# Antibody Fv variants against a bacterial DUF4304 domain-containing protein

Target sequence: MDMKRWLDTLLSELQTEYLKSAGYRKQGRTFSRSRSGYTERFNVQGSSWNGTGVKWRFYLNVGIEFNDVPPELYWSYFSHTHWAARAEALVTDAPSDWNYDSNTDRVALKALLAQTIFAASRTLEARSADLRAEYLNKHYASRKSVGT

Starting Fv, numbered sequentially along each chain: VH: QVQLQQSDAELVKPGASVKISCKASGYNFTSFLMHWAKQKPEQGLEWIGYINPGNGSTKYNEKFKGKATLTADKSSSTAYMQLNSLTSEDSAVYFCKRDFFKHWGQGTTLTVSS VL: DIQMTQSPASLSVSVGETVTITCRASENILSFIAWYQQKQGKSPQLLVYAASKLADGVPSRFSGSGSGTQYSLKINSLQSEDFGSYYCQHEFGFTMTFGGGTRLEIK

The predicted pose of the binder on its target:
Amino acid sequence: MDMKRWLDTLLSELQTEYLKSAGYRKQGRTFSRSRSGYTERFNVQGSSWNGTGVKWRFYLNVGIEFNDVPPELYWSYFSHTHWAARAEALVTDAPSDWNYDSNTDRVALKALLAQTIFAASRTLEARSADLRAEYLNKHYASRKSVGT
Amino acid sequence: QVQLQQSDAELVKPGASVKISCKASGYNFTSFLMHWAKQKPEQGLEWIGYINPGNGSTKYNEKFKGKATLTADKSSSTAYMQLNSLTSEDSAVYFCKRDFFKHWGQGTTLTVSS
Amino acid sequence: DIQMTQSPASLSVSVGETVTITCRASENILSFIAWYQQKQGKSPQLLVYAASKLADGVPSRFSGSGSGTQYSLKINSLQSEDFGSYYCQHEFGFTMTFGGGTRLEIK
Repeated sequence: MDMKRWLDTLLSELQTEYLKSAGYRKQGRTFSRSRSGYTERFNVQGSSWNGTGVKWRFYLNVGIEFNDVPPELYWSYFSHTHWAARAEALVTDAPSDWNYDSNTDRVALKALLAQTIFAASRTLEARSADLRAEYLNKHYASRKSVGT
Repeated sequence: QVQLQQSDAELVKPGASVKISCKASGYNFTSFLMHWAKQKPEQGLEWIGYINPGNGSTKYNEKFKGKATLTADKSSSTAYMQLNSLTSEDSAVYFCKRDFFKHWGQGTTLTVSS
Repeated sequence: DIQMTQSPASLSVSVGETVTITCRASENILSFIAWYQQKQGKSPQLLVYAASKLADGVPSRFSGSGSGTQYSLKINSLQSEDFGSYYCQHEFGFTMTFGGGTRLEIK
């Protein structure tokens, strides 16, 4: 069983069945959607131990990029992000590890993953203004102080 | 194969408490929420609440707060629902249901009779 | 608290007829909806999930459709085994609510 292809097929089905109609675009294992003033991104990250004989797993990463804030090069699972977290930090009932094998219930896993993405998106919407202010204060406030 | 096996029917007196079990097998018990629902004779289904067996968190339909208490035992892969201060309005079939669509227990009939 | 309004509450129809049952959600549930058939004394059995996906082993005469707040279950060419109760159910927001049900009886 090709477990990499198993997951990539599941993510394509997730996009088609749940996320596309909500305005998400998929590129690789990353789903993105524009919101008012920012882009939200959700990335499915395979464990570095996958294919070594241990249980297959992935993690769900969440990122936000503010439209009116200069992009920074960020070494992460996202090309550009001003804030990132694991999905379980935003969604109380989300798994922190997403274990899977050839017998995994694909219907339930897709639904749980979609549900988690939508719940995290609602949390981002509620927190986006505060996250933006926090980012700007941390990264620009001291430069402005020095220049005054 | 996923199975949810519920405890047997109960006949109890008003004012008592009852604890209904739902033993799960065929999947990782801590990976999915366990929901409970109520169905009175000739009536529809009502959601009671859920438990997350992985971390113990619960959520209740407001109608059932104080009536129902949901717990889970990871070591036995069993979810429980306790119903308190029983009245005839609590007479119903109660189902456990695992997250996302397909998997229901067989139901446990509760009869509250004086 | 997402409410599901299911209609009709009952139907008396003949074998071979076509039936449509509808559910309206009080807010957008993003296709997190399932349709169940329930025979008396049994647990609900899944027919359709994710608004339009047919569950394994369910005859192709069953179909689901809809999006947003409006969803339907259609049964083409009713068979004698299709009589019973039908429920819609959402699973959006880590909660669930059921429609009031539709009793489908032989005429």

All structures and binding outcomes described here were predicted computationally rather than measured.

## 1. Heavy-chain positions 57 and 103

With heavy-chain mutations S to Y at position 57 and H to N at position 103, the variant was predicted to bind far more weakly than the starting design. S57, in CDR-H2, had hydrogen-bonded to target D93, while H103, in CDR-H3, had only grazed target D105. No reliable complex emerged, leaving the responsible mutation unidentified. Both were discarded.

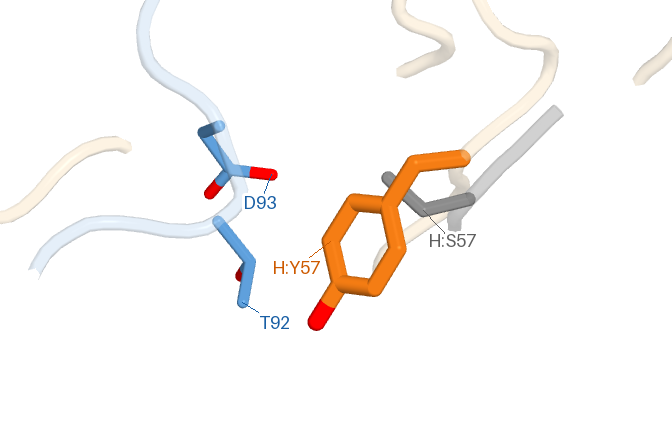
Heavy-chain S to Y at position 57 near target T92 and D93, with the old side chain gray, the new one orange and target residues blue. Dashes in these pictures mark polar contacts in a single prediction; only those that persist from model to model count as bonds in the text.

## 2. Heavy-chain position 101 and light-chain position 92

Combining heavy-chain F to L at position 101 with light-chain F to T at position 92 severely hurt predicted binding, and neither was kept. These CDR3 rings had rested against target V107 and A111, and target F118, respectively. Smaller side chains may have covered those nonpolar surfaces poorly, although the variant could not be placed with confidence.

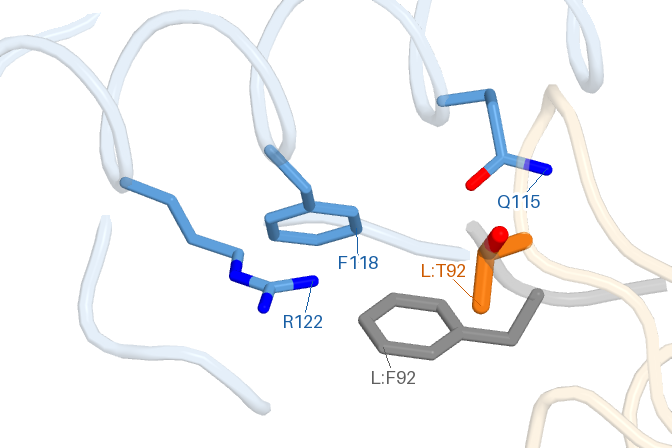
Light-chain F to T at position 92, overlaid on the earlier pose, with target Q115, F118 and R122.

## 3. Light-chain position 93

For light-chain G to T at position 93, modelled binding was much looser, and glycine was retained. Its backbone, in CDR-L3, had hydrogen-bonded to target Q115. Threonine's β-branched side chain may have distorted the loop, but no dependable pose was available to show this.

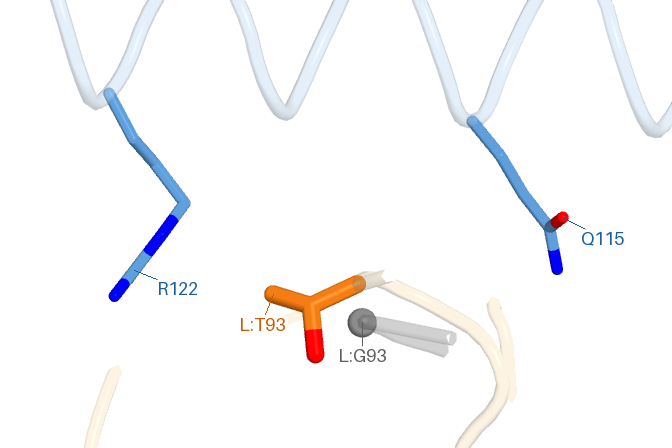
Light-chain G to T at position 93 with target Q115 and R122.

## 4. Heavy-chain position 100 and light-chain position 92

Heavy-chain F to V at position 100 and light-chain F to L at position 92 together appeared to compromise predicted binding greatly. Heavy-chain F100 had spanned target A108, A111, L112 and Q115 along one helix, and light-chain F92 had met target F118. The lack of a credible pose suggested that hydrophobicity alone could not replace both broad rings. The pair was dropped.

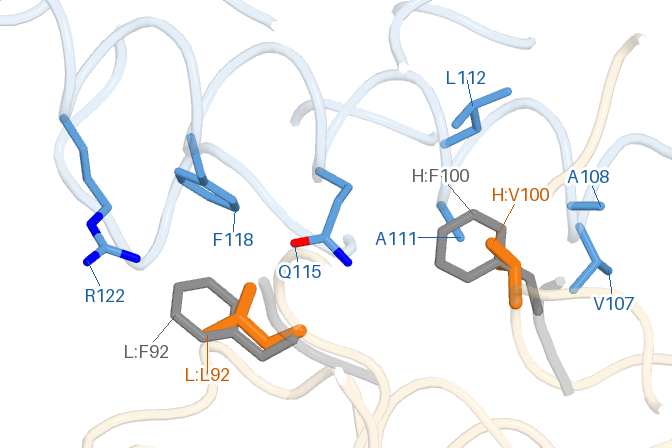
Heavy-chain F to V at position 100 and light-chain F to L at position 92, overlaid on the earlier pose, with target V107, A108, A111, L112, Q115, F118 and R122.

## 5. Light-chain positions 93 and 94

In predicted binding, light-chain G to D at position 93 with F to P at position 94 was a large step backward and was rejected. G93 had bonded to target Q115, and F94 had lain against target V91, D93 and Q115. Proline removes both the ring and a backbone NH, a plausible cost, but the bound arrangement was too uncertain to interpret.

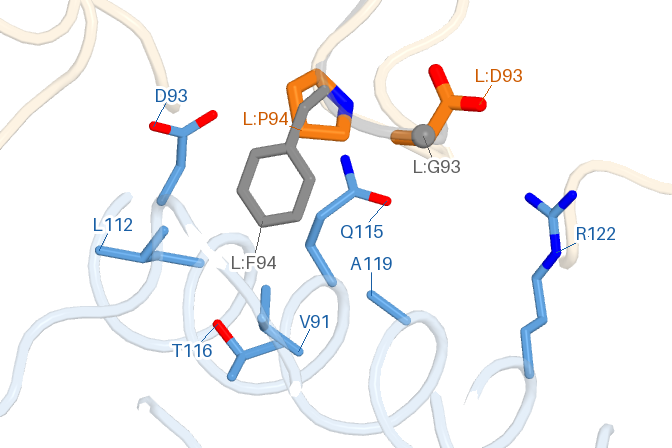
Light-chain G to D at position 93 and F to P at position 94, overlaid on the earlier pose, with target V91, D93, L112, Q115, T116, A119 and R122.

## 6. Heavy-chain position 55

The variant carrying heavy-chain N to K at position 55 was predicted to bind more tightly and became the best design so far. Asparagine, in CDR-H2, had scarcely reached target T92 and D93, whereas lysine hydrogen-bonded to the backbone of target T92 and A94. Its length and amino group probably suited the carbonyls of this loop.

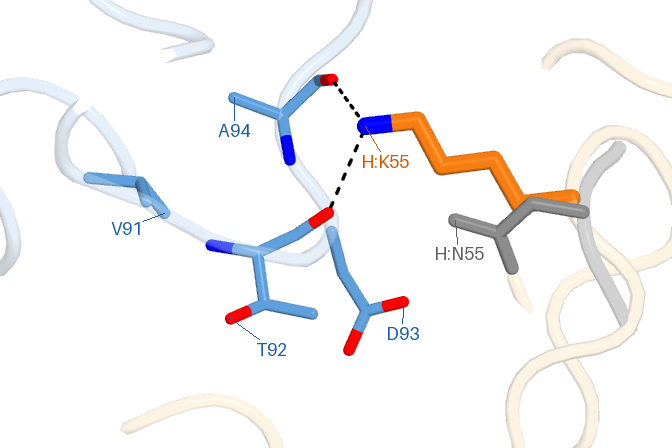
Heavy-chain N to K at position 55 with target V91, T92, D93 and A94.

## 7. Position 32 of both chains

Pairing heavy-chain F to L at position 32 with light-chain F to S at position 32 sharply reduced predicted binding, so both CDR1 rings stayed. The heavy-chain ring had contacted target A108 and L112, while the light-chain ring had bridged two helices through target Y18, A111, A114, Q115 and F118. Serine seemed unlikely to fill that space, but the variant gave no trustworthy pose and the mutations were not separated.

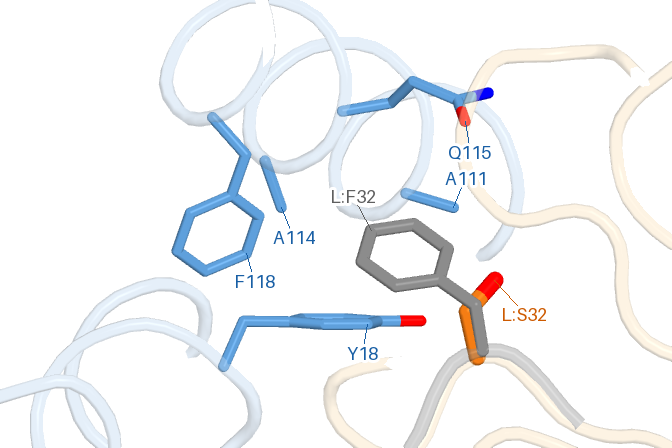
Light-chain F to S at position 32, overlaid on the earlier pose, with target Y18, A111, A114, Q115 and F118.

## 8. Heavy-chain position 57 and light-chain position 31

With heavy-chain S to H at position 57 and light-chain S to N at position 31, modelled binding was tighter, and both were carried forward. Histidine preserved the hydrogen bond to target D93 and added packing against target T92, as a compact polar ring can. Light-chain position 31 made no stable contact before or after, although its contribution could not be excluded.

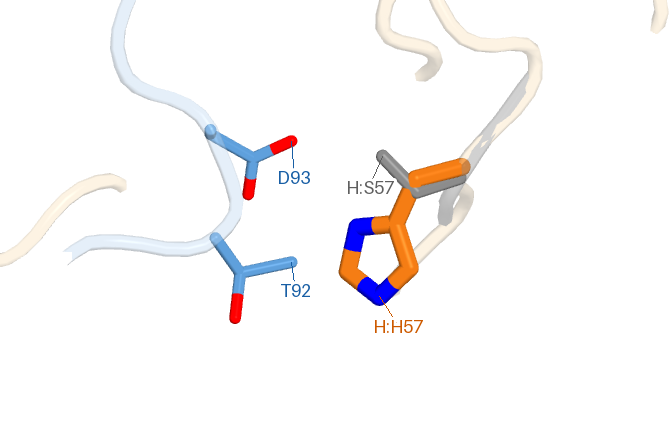
Heavy-chain S to H at position 57 with target T92 and D93.

## 9. Light-chain positions 30 and 93

Light-chain L to H at position 30 and G to D at position 93 appeared to boost predicted binding, and both were adopted. Histidine, like leucine, lay against target F118. Aspartate only brushed target R122, and the backbone bonds from light-chain positions 93 and 94 to target Q115 disappeared. Meanwhile, light-chain N31 gained a hydrogen bond to the target E17 backbone, and light-chain F94 reached target A119. The benefit may have come from this resettling. Glycine was evidently dispensable here, casting suspicion on the proline in variant 5.

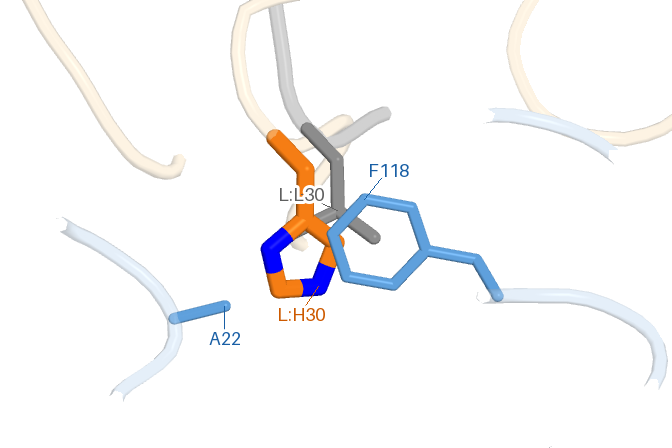
Light-chain L to H at position 30 with target A22 and F118.

## 10. Heavy-chain positions 32 and 33

In predicted binding, heavy-chain F to Y at position 32 with L to N at position 33 was neither a clear gain nor a loss, and was not retained. Tyrosine kept the ring contacts with target A108 and L112, while asparagine largely withdrew from target D93. Light-chain F92 and F94 lost packing against target R122 and D93, respectively, at little apparent cost.

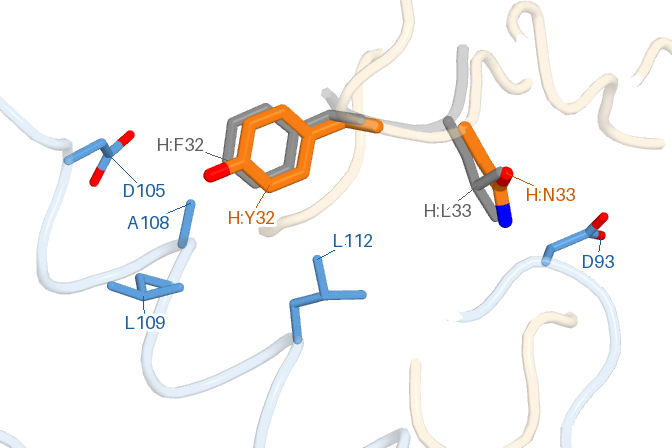
Heavy-chain F to Y at position 32 and L to N at position 33 with target D93, D105, A108, L109 and L112.

## 11. Heavy-chain positions 33 and 98

The variant with heavy-chain L to I at position 33 and R to K at position 98 was predicted to bind about as well as the best design so far, which stood. Both mutations conserved their chemistry: isoleucine still touched target D93, and lysine maintained the salt bridge to target D105. Nearby adjustments, including heavy-chain K55 trading its bond to target T92 for one to target S96, brought no net benefit.

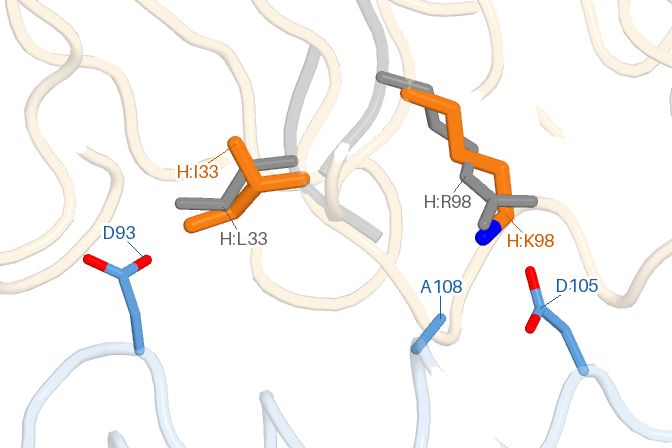
Heavy-chain L to I at position 33 and R to K at position 98 with target D93, D105 and A108.

## 12. Heavy-chain position 100 and light-chain position 92

Heavy-chain F to V at position 100, combined with light-chain F to Q at position 92, hurt predicted binding and was discarded. Valine reached only target A111, giving up A108, L112 and Q115, while glutamine kept target F118 but lost R122. Heavy-chain F101 also left target V107, and light-chain F94 left target D93. As in variant 4, reduced coverage of the helix was a likely cause.

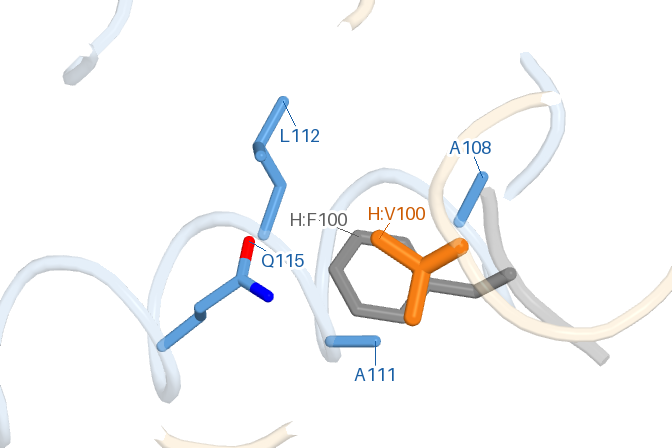
Heavy-chain F to V at position 100 with target A108, A111, L112 and Q115.

## 13. Light-chain position 30

For light-chain H to Y at position 30, modelled binding was essentially unchanged, and histidine remained. The larger ring kept target F118 and additionally reached target A22, suggesting that this site had spare room but offered little reward for filling it.

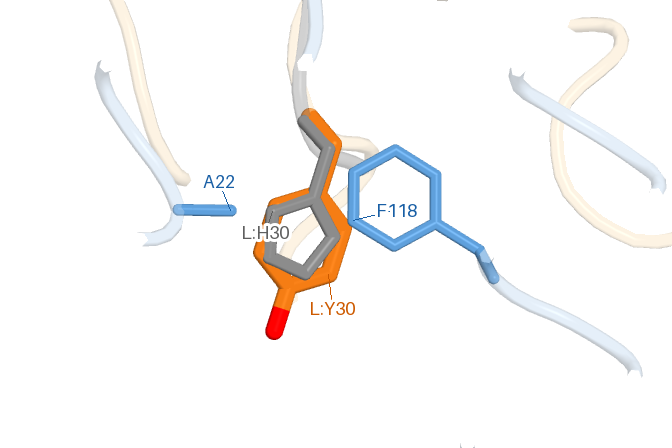
Light-chain H to Y at position 30 with target A22 and F118.

## 14. Heavy-chain position 31 and light-chain position 92

Heavy-chain S to K at position 31 with light-chain F to Y at position 92 appeared roughly neutral in the prediction, and neither was adopted. Serine had skimmed target L112, and lysine merely skimmed target N99 as well. Tyrosine preserved packing against target F118 and R122 and added a hydrogen bond to R122, perhaps too exposed to matter.

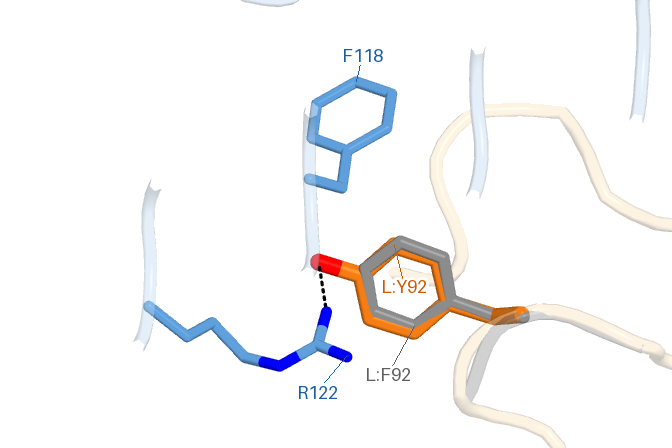
Light-chain F to Y at position 92 with target F118 and R122.

## 15. Heavy-chain positions 33 and 101

In predicted binding, heavy-chain L to R at position 33 with F to Y at position 101 was an improvement, and both were kept. Arginine exchanged leucine's packing against target D93 for a hydrogen bond to target Q115. Tyrosine retained target V107, lost A111 and hydrogen-bonded to target Y18. Either new bond, or both, could have accounted for the gain.

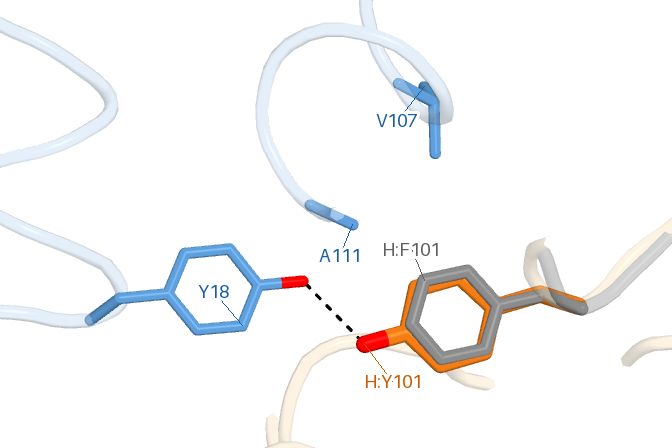
Heavy-chain F to Y at position 101 with target Y18, V107 and A111.

## 16. Heavy-chain position 33 and light-chain position 32

The variant with heavy-chain R to Y at position 33 and light-chain F to N at position 32 was predicted to bind far more weakly and was rejected. Tyrosine gave up target Q115 to pack against and hydrogen-bond with target D93, which heavy-chain Y50 no longer contacted. Asparagine retained only target Y18, abandoning A111, A114, Q115 and F118. A new salt bridge from heavy-chain K55 to target D93 did not compensate. Together with variant 7, this suggested that the light-chain ring mattered, although it was never mutated alone.

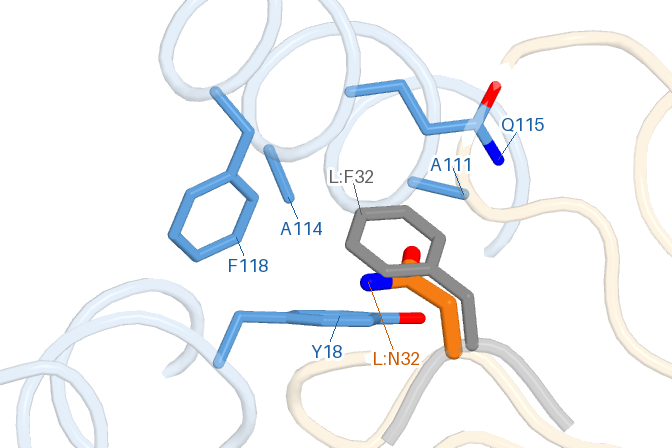
Light-chain F to N at position 32 with target Y18, A111, A114, Q115 and F118.

## Final design and target preferences

Variant 15 was the best overall, with a confidently modelled interface and far stronger predicted binding than the starting design. It carried heavy-chain R33, K55, H57 and Y101 and light-chain H30, N31 and D93.

Final sequence: VH: QVQLQQSDAELVKPGASVKISCKASGYNFTSFRMHWAKQKPEQGLEWIGYINPGKGHTKYNEKFKGKATLTADKSSSTAYMQLNSLTSEDSAVYFCKRDFYKHWGQGTTLTVSS VL: DIQMTQSPASLSVSVGETVTITCRASENIHNFIAWYQQKQGKSPQLLVYAASKLADGVPSRFSGSGSGTQYSLKINSLQSEDFGSYYCQHEFDFTMTFGGGTRLEIK

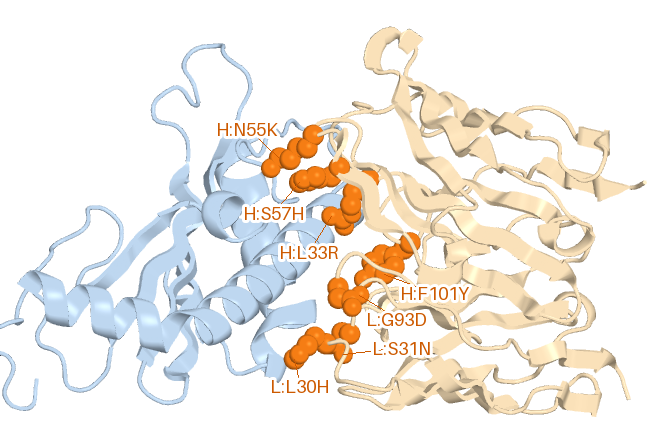
The whole final complex, with the target pale blue, the binder pale orange and side chains differing from the start as orange spheres.

The predictions favored broad aromatic coverage of the target helix from V107 to R122, supplied by heavy-chain F32, F100 and Y101 and light-chain F32, F92 and F94. Tyrosine was tolerated at heavy-chain position 32 and light-chain positions 30 and 92.

Around this core, they favored hydrogen-bond donors. Heavy-chain Y50, N52, K55 and H57 engaged the target T92–A94 loop, with the long lysine providing the only gain traced to a single mutation. Heavy-chain R33 and Y101 reached target Q115 and Y18, and light-chain N31 reached the target E17 backbone. Positive charges at heavy-chain position 98, either arginine or lysine, and light-chain K53 complemented target D105 and E17, respectively.

The predictions disfavored threonine at light-chain position 93 and every variant that replaced core aromatic rings with smaller side chains, although those replacements always came paired with another mutation. Extra contacts with target A22 or R122 brought no evident advantage.